# Reading an Antibody Interface, One Change at a Time

The target is an Hpt domain-containing protein from an Acidimicrobiia bacterium. The binder is an antibody Fv, a VH paired with a VL. The site poses a mixed chemical problem: oily side chains on helices sit close to acidic ones, so a binder has to cover grease without mishandling charge.

Target sequence: MEPVTTLVFNEESALAVVGGDREFLGTILGIFLEELPKAIETIDSAVANDDDDAVQKAAHKLKGEAGAIGAEAVAVAAKDLNDSARDRNIAAFSDQWAALRAEIERLIPVIQPYTG

Starting design: VH: EVQLQESGPSLVKPSQTLSLTCSVTGDSFTIGVWSWIRKFPGNKLEYMGYILILDFTNYHPSLKSRISITRDTSKNQYYLQLNSVTTEDTATYYCARNLGEYWGQGTSVTVSS VL: DIVLTQSPATLSVTPGDSVSLSCRASQSVGTKLHWYQQKSHESPRLLIKYASTLMSGIPSRFSGSGSGTDFTLSINSVETEDFGMYFCQQSKGFPLTFGGGTKLEIK

This is the structural model for those sequences.
């Protein structure tokens, strides 16, 4: 059953964060989308440099941001990259970053309609 | 009913750190967007930033180098820390939930020698 | 930053008058424009969200209109409790910004 699996976007969870206010949710998601390119650039650079401290910090931040807005699949993929960085498992970075990028790409069109 | 209450010093010296607390009652603190907003003399309002669940924060770009918003969910509190204050930081500070359906009473802070 | 310009800065009226307060944005905010009232010694109070949606508990003499860059808050037949400051706020882009306010005062 899909509710027991990781969702691209958990609307019910996101609405709960904003007290059921759909227009305010659109504001928050718009802010997230505006800031997302910076997060992507930061992770991409950190992975390219094998910088496990920078990967850990950036993945941890994106995990928290995505979790807060109900972007569960992104949060899980970000957690995987964060955990590998914490454990200094640099060999996993490229594949895990690619998986995280794929979930980010899936997320964008799903939340874009909420922003207006 | 959600209620918010600011607390902290009313007088802070220049170069010090302003620390304020927002205490939240009547709601689960793990839900919502929790903001700090200030009103300067002359009625100018500034949206300083917010914190979400899982410690996501976003800050006004002009404050980003010296602001920190944090929380303690076990106490139903969230906090403002503003470093290196000047007299330009003299304002009434408000905490607010979401679009400001709920505001605290506000706390007047003067930065002066 | 999206700049919101409110006019007039001050509006002096007699109770019973009808008034309109203007808010203009430096770029389009769609309908993501909200109106607040702040009376002396009180916290701001949300009146209108998303240009025209009246909040629960706000008297029907308040209404909002507009989209894009030009917005209006209207008060039909001002009552004595309506005097105070009125602010617009946009939520289209970060940082979230407020207008400079309009003071509604007794003539």

Residues are numbered in order along each chain. Structures and outcomes alike are computed, not measured, and may be wrong.

On the target, Val17, Phe24, Ile28, Ile31 and Ala68 offer oily surface, while Asp21, Glu23, Glu35 and Glu65 bring negative charge. In the starting design, VH covers much of the oily surface, and VL reaches Asp21, Glu23, Phe24, Thr27, Ile31 and Thr115. Each variant below is compared with the parent sequence, meaning the best design so far.

## VL L96Y

Leu96 sits in CDR-L3 and only grazes the target's Thr27. The change swaps an oily side chain for an aromatic one with a polar hydroxyl. Choose one label for L96Y: beneficial, detrimental or neutral.

Prediction: Detrimental. The parent sequence stays as it is.

The model gives no reliable placement for Tyr96, so contacts cannot settle the matter. One possible reason is that the added hydroxyl suits this partly oily neighbourhood poorly.

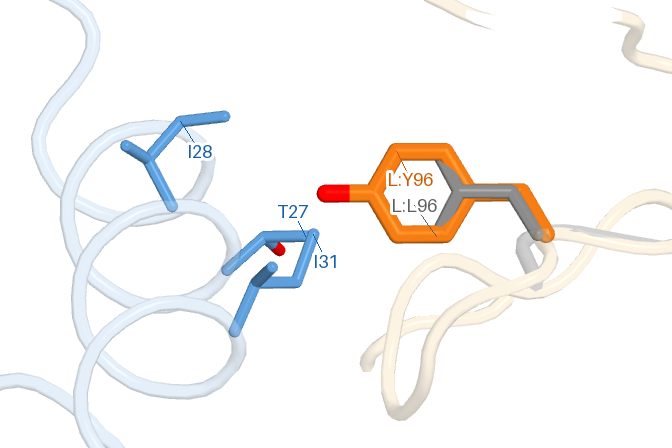
VL L96Y laid onto the earlier design's pose, with target Thr27, Ile28 and Ile31; the old side chain is gray, the new one orange and the target's residues blue. Each close-up shows one of several predicted models, with close polar atoms joined by dashes; the text goes by what most predictions agree on, which may be fewer bonds.

## VL Y50G

Tyr50, in CDR-L2, lies against the target's Asp21 and Glu23, and its side chain hydrogen-bonds to the backbone of Phe24. Glycine has no side chain to do either job. Is the Y50G variant a stronger binder than the parent sequence?

Prediction: No, weaker. Tyr50 is kept.

Gly50 has no dependable modelled pose. The likely reason is simple: removing the side chain removes both its packing surface and its hydrogen bond.

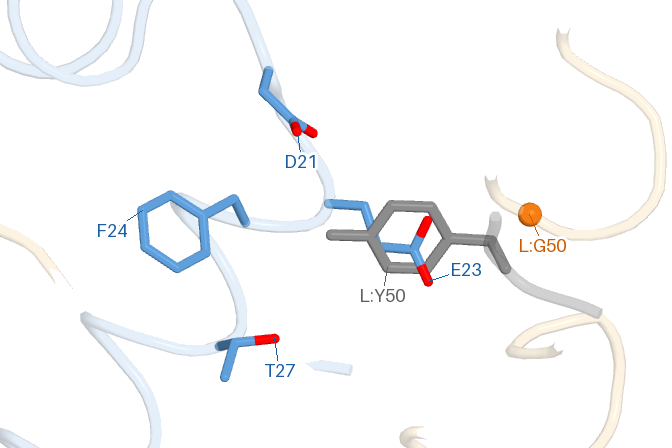
VL Y50G, with target Asp21, Glu23, Phe24 and Thr27.

## VH L52F + VL K49Y + VL Y50R

Three changes arrive together. VH Leu52, in CDR-H2, rests on the target's Ala68. VL Lys49, a framework residue, forms a salt bridge with Asp21. VL Tyr50 makes the contacts described above. Does the combination raise, lower or preserve binding to the target?

Prediction: It lowers binding. None of the three changes is carried forward.

None of the new residues can be placed with confidence. K49Y does give up a positive charge beside an acid, which may contribute, but the combination cannot show how much each change matters.

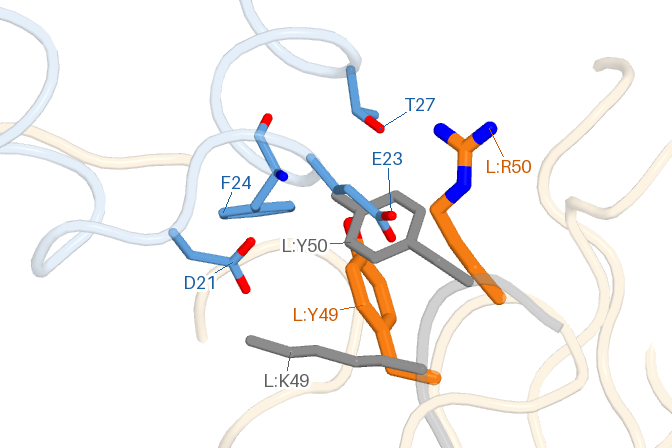
VL Y50R and K49Y, with target Asp21, Glu23, Phe24 and Thr27.

## VH V33N

Val33, in CDR-H1, packs against the target's Phe24 and Ile28. Asparagine is similar in size but polar. Should V33N go into the affinity-maturation round?

Prediction: No; it seems to undermine binding. Val33 remains.

The pose of Asn33 is uncertain. A polar amide facing two oily residues is a plausible cause, since it would give up some of valine's hydrophobic contact.

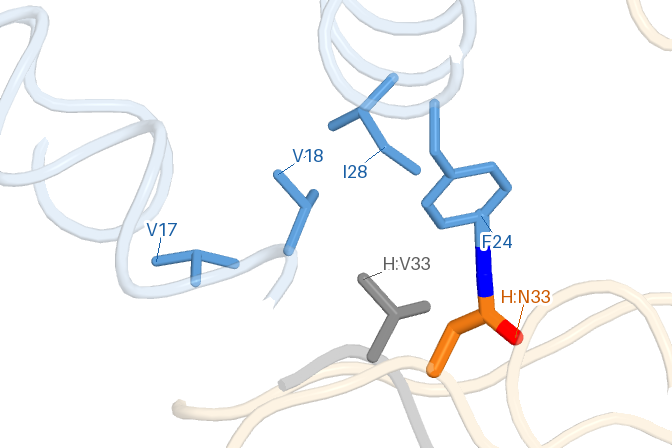
VH V33N, with target Val17, Val18, Phe24 and Ile28.

## VH F56Y

Phe56, in CDR-H2, lies against the target's Glu65. Tyrosine keeps the aromatic ring and adds a hydroxyl. What is the net effect on binding when the parent sequence is altered to give the F56Y variant?

Prediction: A large net gain in binding. F56Y joins the parent sequence.

Tyr56 still covers Glu65 and now also touches Ala68. The ring can meet the oily surface while the hydroxyl tolerates polar surroundings, which probably suits this mixed patch.

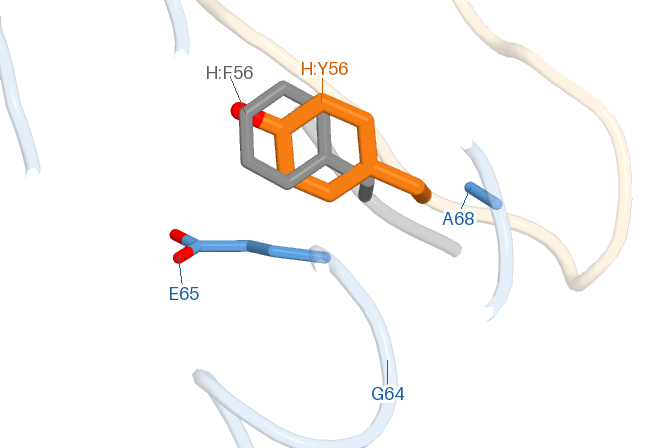
VH F56Y, with target Gly64, Glu65 and Ala68.

## VH Y56H

The new Tyr56 touches the target's Glu65 and Ala68. Histidine is also aromatic, but its ring is smaller and more polar. Explain what Y56H does to the binding of the binder.

Prediction: It impairs binding severely. Tyr56 stays.

His56 has no well-defined modelled position. Its smaller, more polar ring probably covers the oily part of the patch less well, though the contacts cannot confirm this.

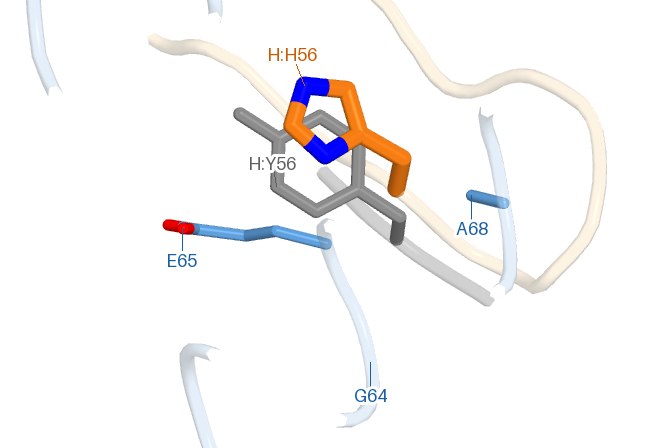
VH Y56H laid onto the earlier design's pose, with target Gly64, Glu65 and Ala68.

## VL S91H

Ser91, in CDR-L3, centres on the target's Thr27: it packs there and forms hydrogen bonds through both its backbone and its side chain. Histidine is much bulkier. Choose one label for S91H: beneficial, detrimental or neutral.

Prediction: Strongly detrimental. Ser91 is retained.

The model cannot settle on a pose for His91. The likely problem is size, with a larger side chain disturbing a spot that serine fills compactly.

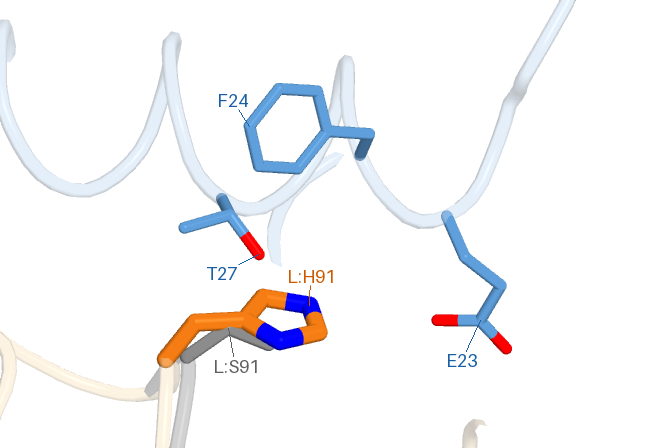
VL S91H, with target Glu23, Phe24 and Thr27.

## VL Y50K

In the current parent sequence, Tyr50 packs on the target's Asp21 and Glu23, hydrogen-bonds to Asp21 and also bonds to the backbone of Phe24. Lysine would put a positive charge near both acids. Is the Y50K variant a stronger binder than the parent sequence?

Prediction: No, much weaker. Tyr50 holds its place.

Lys50 gets no trustworthy placement. Opposite charge alone evidently does not make up for the loss in this model; the aromatic surface and hydrogen bonding of tyrosine are probably what is missed.

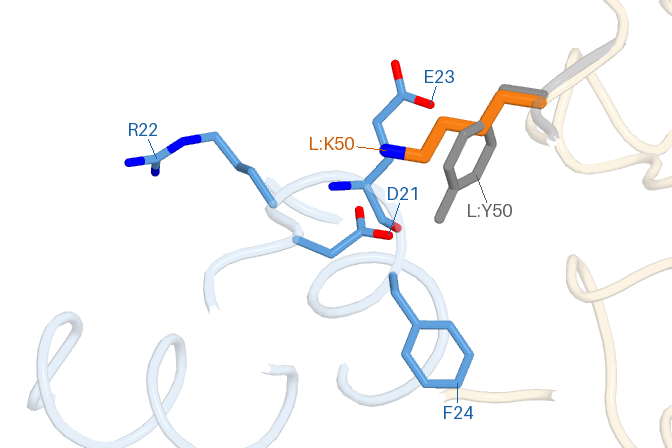
VL Y50K laid onto the earlier design's pose, with target Asp21, Arg22, Glu23 and Phe24.

## VH L54V

Leu54, in CDR-H2, packs on the target's Gly67. Valine is also oily but shorter. Does L54V raise, lower or preserve binding to the target?

Prediction: It preserves binding. With no clear advantage, the change is not adopted.

Val54 makes no lasting contact with the target, and neighbouring VH Leu52 loses its packing on Ala68. The unchanged outcome suggests that these contacts contribute little here, but the model does not explain why.

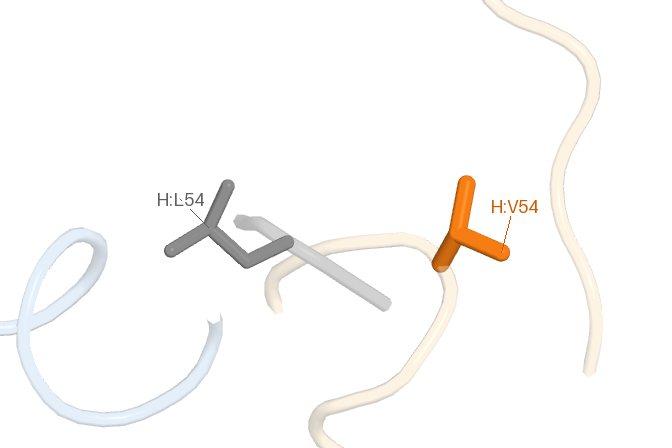
VH L54V, with the old binder laid onto the new pose; no target residue is close enough to be drawn.

## VH Y56E

Tyr56 again covers the target's Glu65 and Ala68. Glutamate replaces its neutral ring with a negative charge. Should Y56E go into the affinity-maturation round?

Prediction: No; it seems to undermine binding. Tyr56 is kept once more.

Glu56 does touch Gly64, Glu65 and Ala68, so contact is not lacking. But it brings a negative charge close to Glu65, and repulsion is the likely cost. VH Leu52 also loses its packing on Val17 and Ala68.

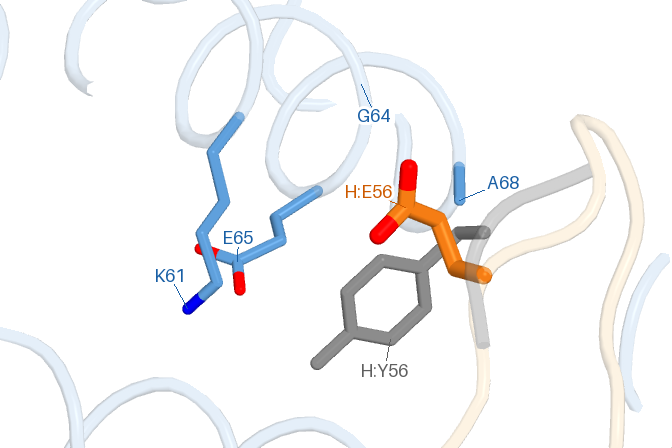
VH Y56E, with target Lys61, Gly64, Glu65 and Ala68.

## VH N58K

Asn58, in CDR-H2, has only a marginal contact with the target's Ile31. Lysine is longer and positively charged. What is the net effect on binding when the parent sequence is altered to give the N58K variant?

Prediction: A net gain in binding. N58K joins F56Y in the parent sequence.

Lys58 packs along Ile31 and Glu35 and forms a salt bridge with Glu35. Pairing opposite charges is the likely benefit. Nearby, VH Leu54 gains contact with Gly64, and VH Tyr56 with Ile69.

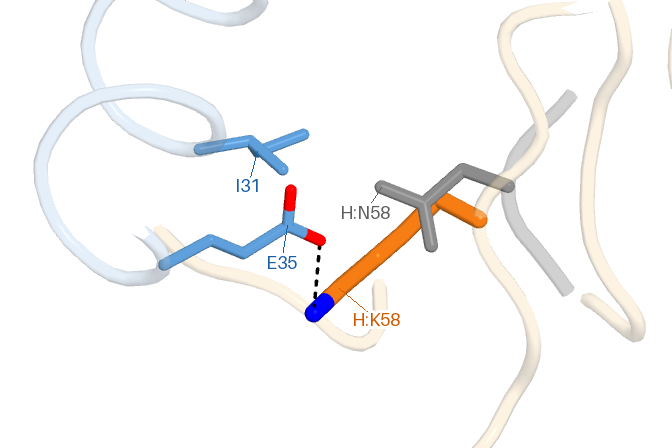
VH N58K, with target Ile31 and Glu35.

## VH N98G

Asn98, in CDR-H3, packs on the target's Phe24. Glycine removes its side chain. Explain what N98G does to the binding of the binder.

Prediction: It leaves binding essentially unchanged. Asn98 stays in the parent sequence.

Gly98 retains only a slight touch on Phe24. The asparagine side chain therefore seems to add little, perhaps because a polar amide gains little from an oily ring.

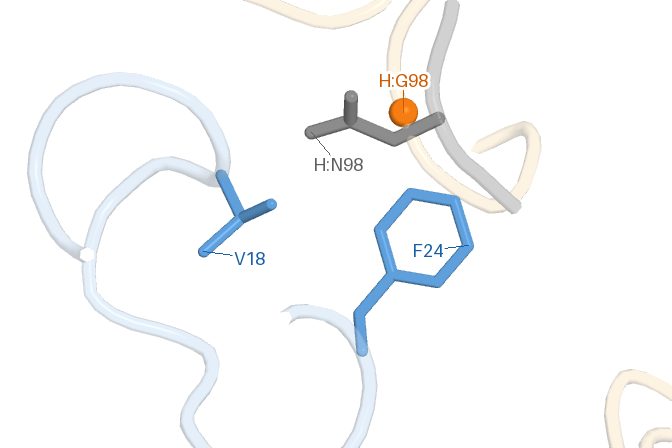
VH N98G, with target Val18 and Phe24.

## VL K49R

In the current model, the framework residue Lys49 only just reaches the target's Asp21. Arginine keeps the positive charge. Choose one label for K49R: beneficial, detrimental or neutral.

Prediction: Neutral. Lysine is kept.

Arg49 forms a salt bridge with Asp21, and VL Lys32 gains a hydrogen bond to the backbone of Glu23. VH Glu101 also no longer sits near Asp21, its like-charged neighbour. These apparent improvements bring no predicted gain, perhaps because either residue supplies the same charge.

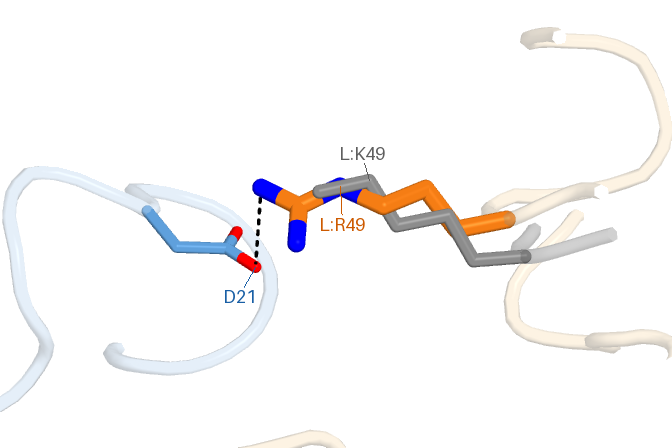
VL K49R, with target Asp21.

## VH N98D + VH L99S + VL Y50F

VH Asn98 and Leu99, both in CDR-H3, pack on the target's Phe24. VL Tyr50 packs on Asp21 and Glu23 and hydrogen-bonds to Asp21 and to the backbone of Phe24. The changes add a negative charge, shrink an oily side chain and remove a hydroxyl. Is this variant a stronger binder than the parent sequence?

Prediction: No, far weaker. All three original residues stay.

No replacement has a reliable pose. Losing oily contact at 99 and hydrogen bonding at 50 could both hurt, but the individual effects cannot be separated.

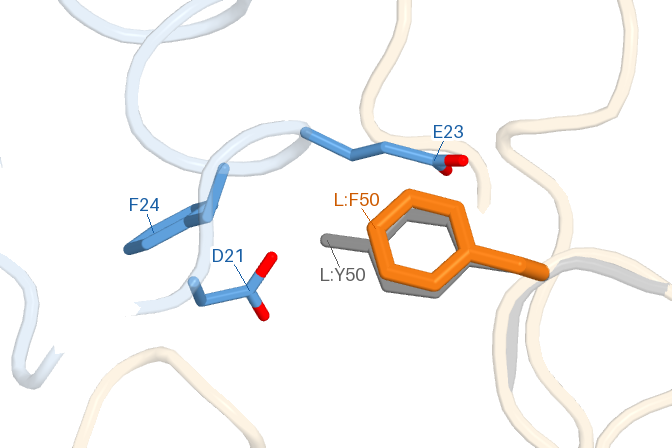
VL Y50F laid onto the earlier design's pose, with target Asp21, Glu23 and Phe24.

## VL S91N

Ser91 now meets the target's Thr27 through a backbone hydrogen bond. Asparagine is polar too, but larger. Does S91N raise, lower or preserve binding to the target?

Prediction: It lowers binding by a wide margin. Ser91 remains.

Asn91 keeps the backbone hydrogen bond, so that contact does not explain the drop. Elsewhere, VH Tyr56 loses a hydrogen bond to Glu35. The extra bulk at 91 may again be the difficulty.

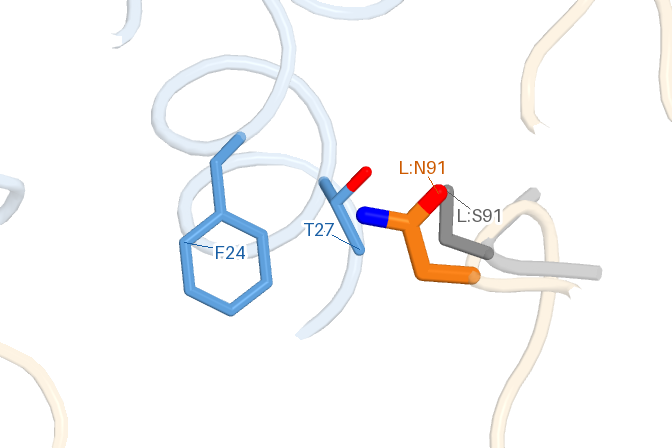
VL S91N, with target Phe24 and Thr27.

## VH I53P + VH L54D + VL L96F

In CDR-H2, Ile53 packs on the target's Val17 and Ala68, and Leu54 on Gly64, Gly67 and Ala68. In CDR-L3, Leu96 only brushes Thr27. Proline, aspartate and phenylalanine replace them. Should this combination go into the affinity-maturation round?

Prediction: Yes; it seems to boost binding. All three changes enter the parent sequence alongside F56Y and N58K.

Pro53 keeps Val17, and Asp54 keeps Gly64, so VH contact narrows at both positions. VH Val33 also loses Ile28, and VH Asn98 loses Phe24. In return, VL Phe96 spreads over Phe24, Thr27 and Ile31, while VH Ile31 reaches Ala16. VH Lys64 also no longer sits near the like-charged target Lys38. The new aromatic contact is a plausible source of the gain, but no variant isolates it.

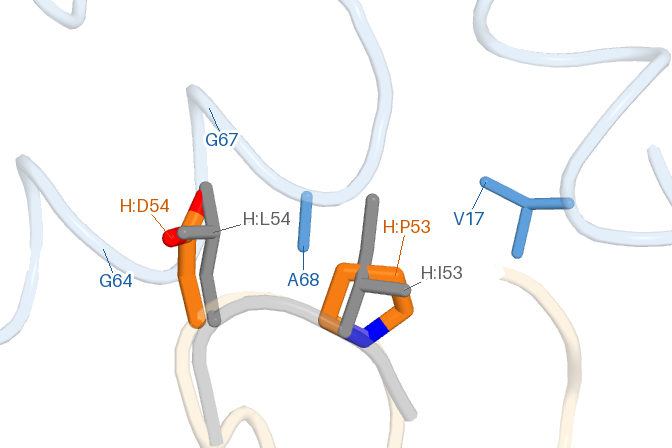
VH L54D and I53P, with target Val17, Gly64, Gly67 and Ala68.

## VH T30A

Thr30, in CDR-H1, has no lasting contact with the target. Alanine is smaller and lacks the hydroxyl. What is the net effect on binding when the parent sequence is altered to give the T30A variant?

Prediction: No net effect. Thr30 is kept.

Ala30 makes no lasting contact either. A small change away from the target would be expected to matter little.

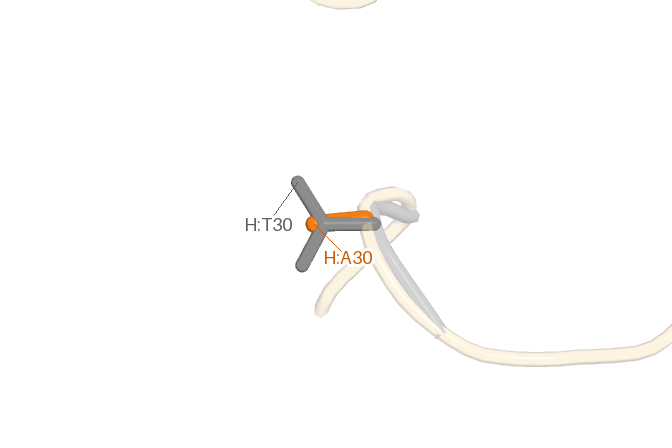
VH T30A; no target residue is close enough to be drawn.

## The best design

The best design carries VH I53P, L54D, F56Y and N58K, plus VL L96F. It is predicted to bind far more strongly than the starting design.

Final design: VH: EVQLQESGPSLVKPSQTLSLTCSVTGDSFTIGVWSWIRKFPGNKLEYMGYILPDDYTKYHPSLKSRISITRDTSKNQYYLQLNSVTTEDTATYYCARNLGEYWGQGTSVTVSS VL: DIVLTQSPATLSVTPGDSVSLSCRASQSVGTKLHWYQQKSHESPRLLIKYASTLMSGIPSRFSGSGSGTDFTLSINSVETEDFGMYFCQQSKGFPFTFGGGTKLEIK

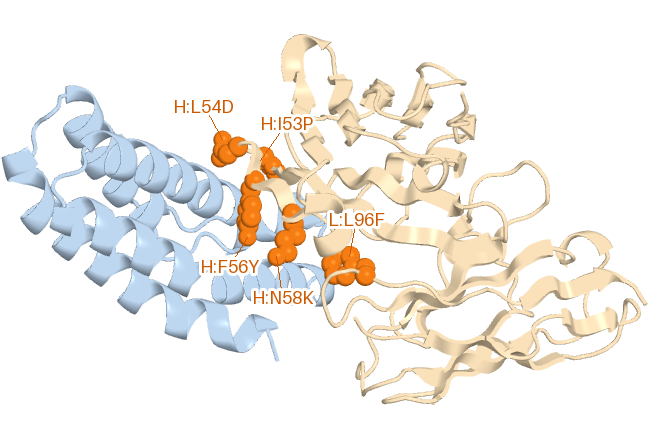
The whole final complex, with the target pale blue, the binder pale orange and the side chains that differ from the start shown as orange spheres.

## What this target wants from a binder

The predictions favor an aromatic residue with a hydroxyl at VH 56. Tyrosine there outperforms phenylalanine, histidine and glutamate, and in the final model it touches Phe32, Glu65, Ala68 and Ile69 and hydrogen-bonds to Glu35. At VH 58, they favor a long, positively charged side chain that can pair with Glu35.

On the light chain, they favor keeping Tyr50. Glycine and lysine each weaken predicted binding on their own, while arginine and phenylalanine appear only in losing combinations. Ser91 also looks worth protecting, since both larger replacements are costly. Position 49 accepts lysine or arginine beside Asp21; tyrosine there was tried only in a losing combination.

For the oily surface, the predictions favor valine over asparagine at VH 33. Phenylalanine at VL 96 looks promising, but its benefit is not separated from that of Pro53 and Asp54 in VH, whereas tyrosine at 96 is unfavorable alone. VH 30, 54 and 98 each tolerate at least one conservative or trimming change, so they seem less promising places to seek large gains.

What to avoid is negative charge facing Glu65, polar groups set against Phe24 and Ile28, and extra bulk beside Thr27 at VL 91. More contacts do not guarantee a better prediction: the whole interface has to accommodate each change.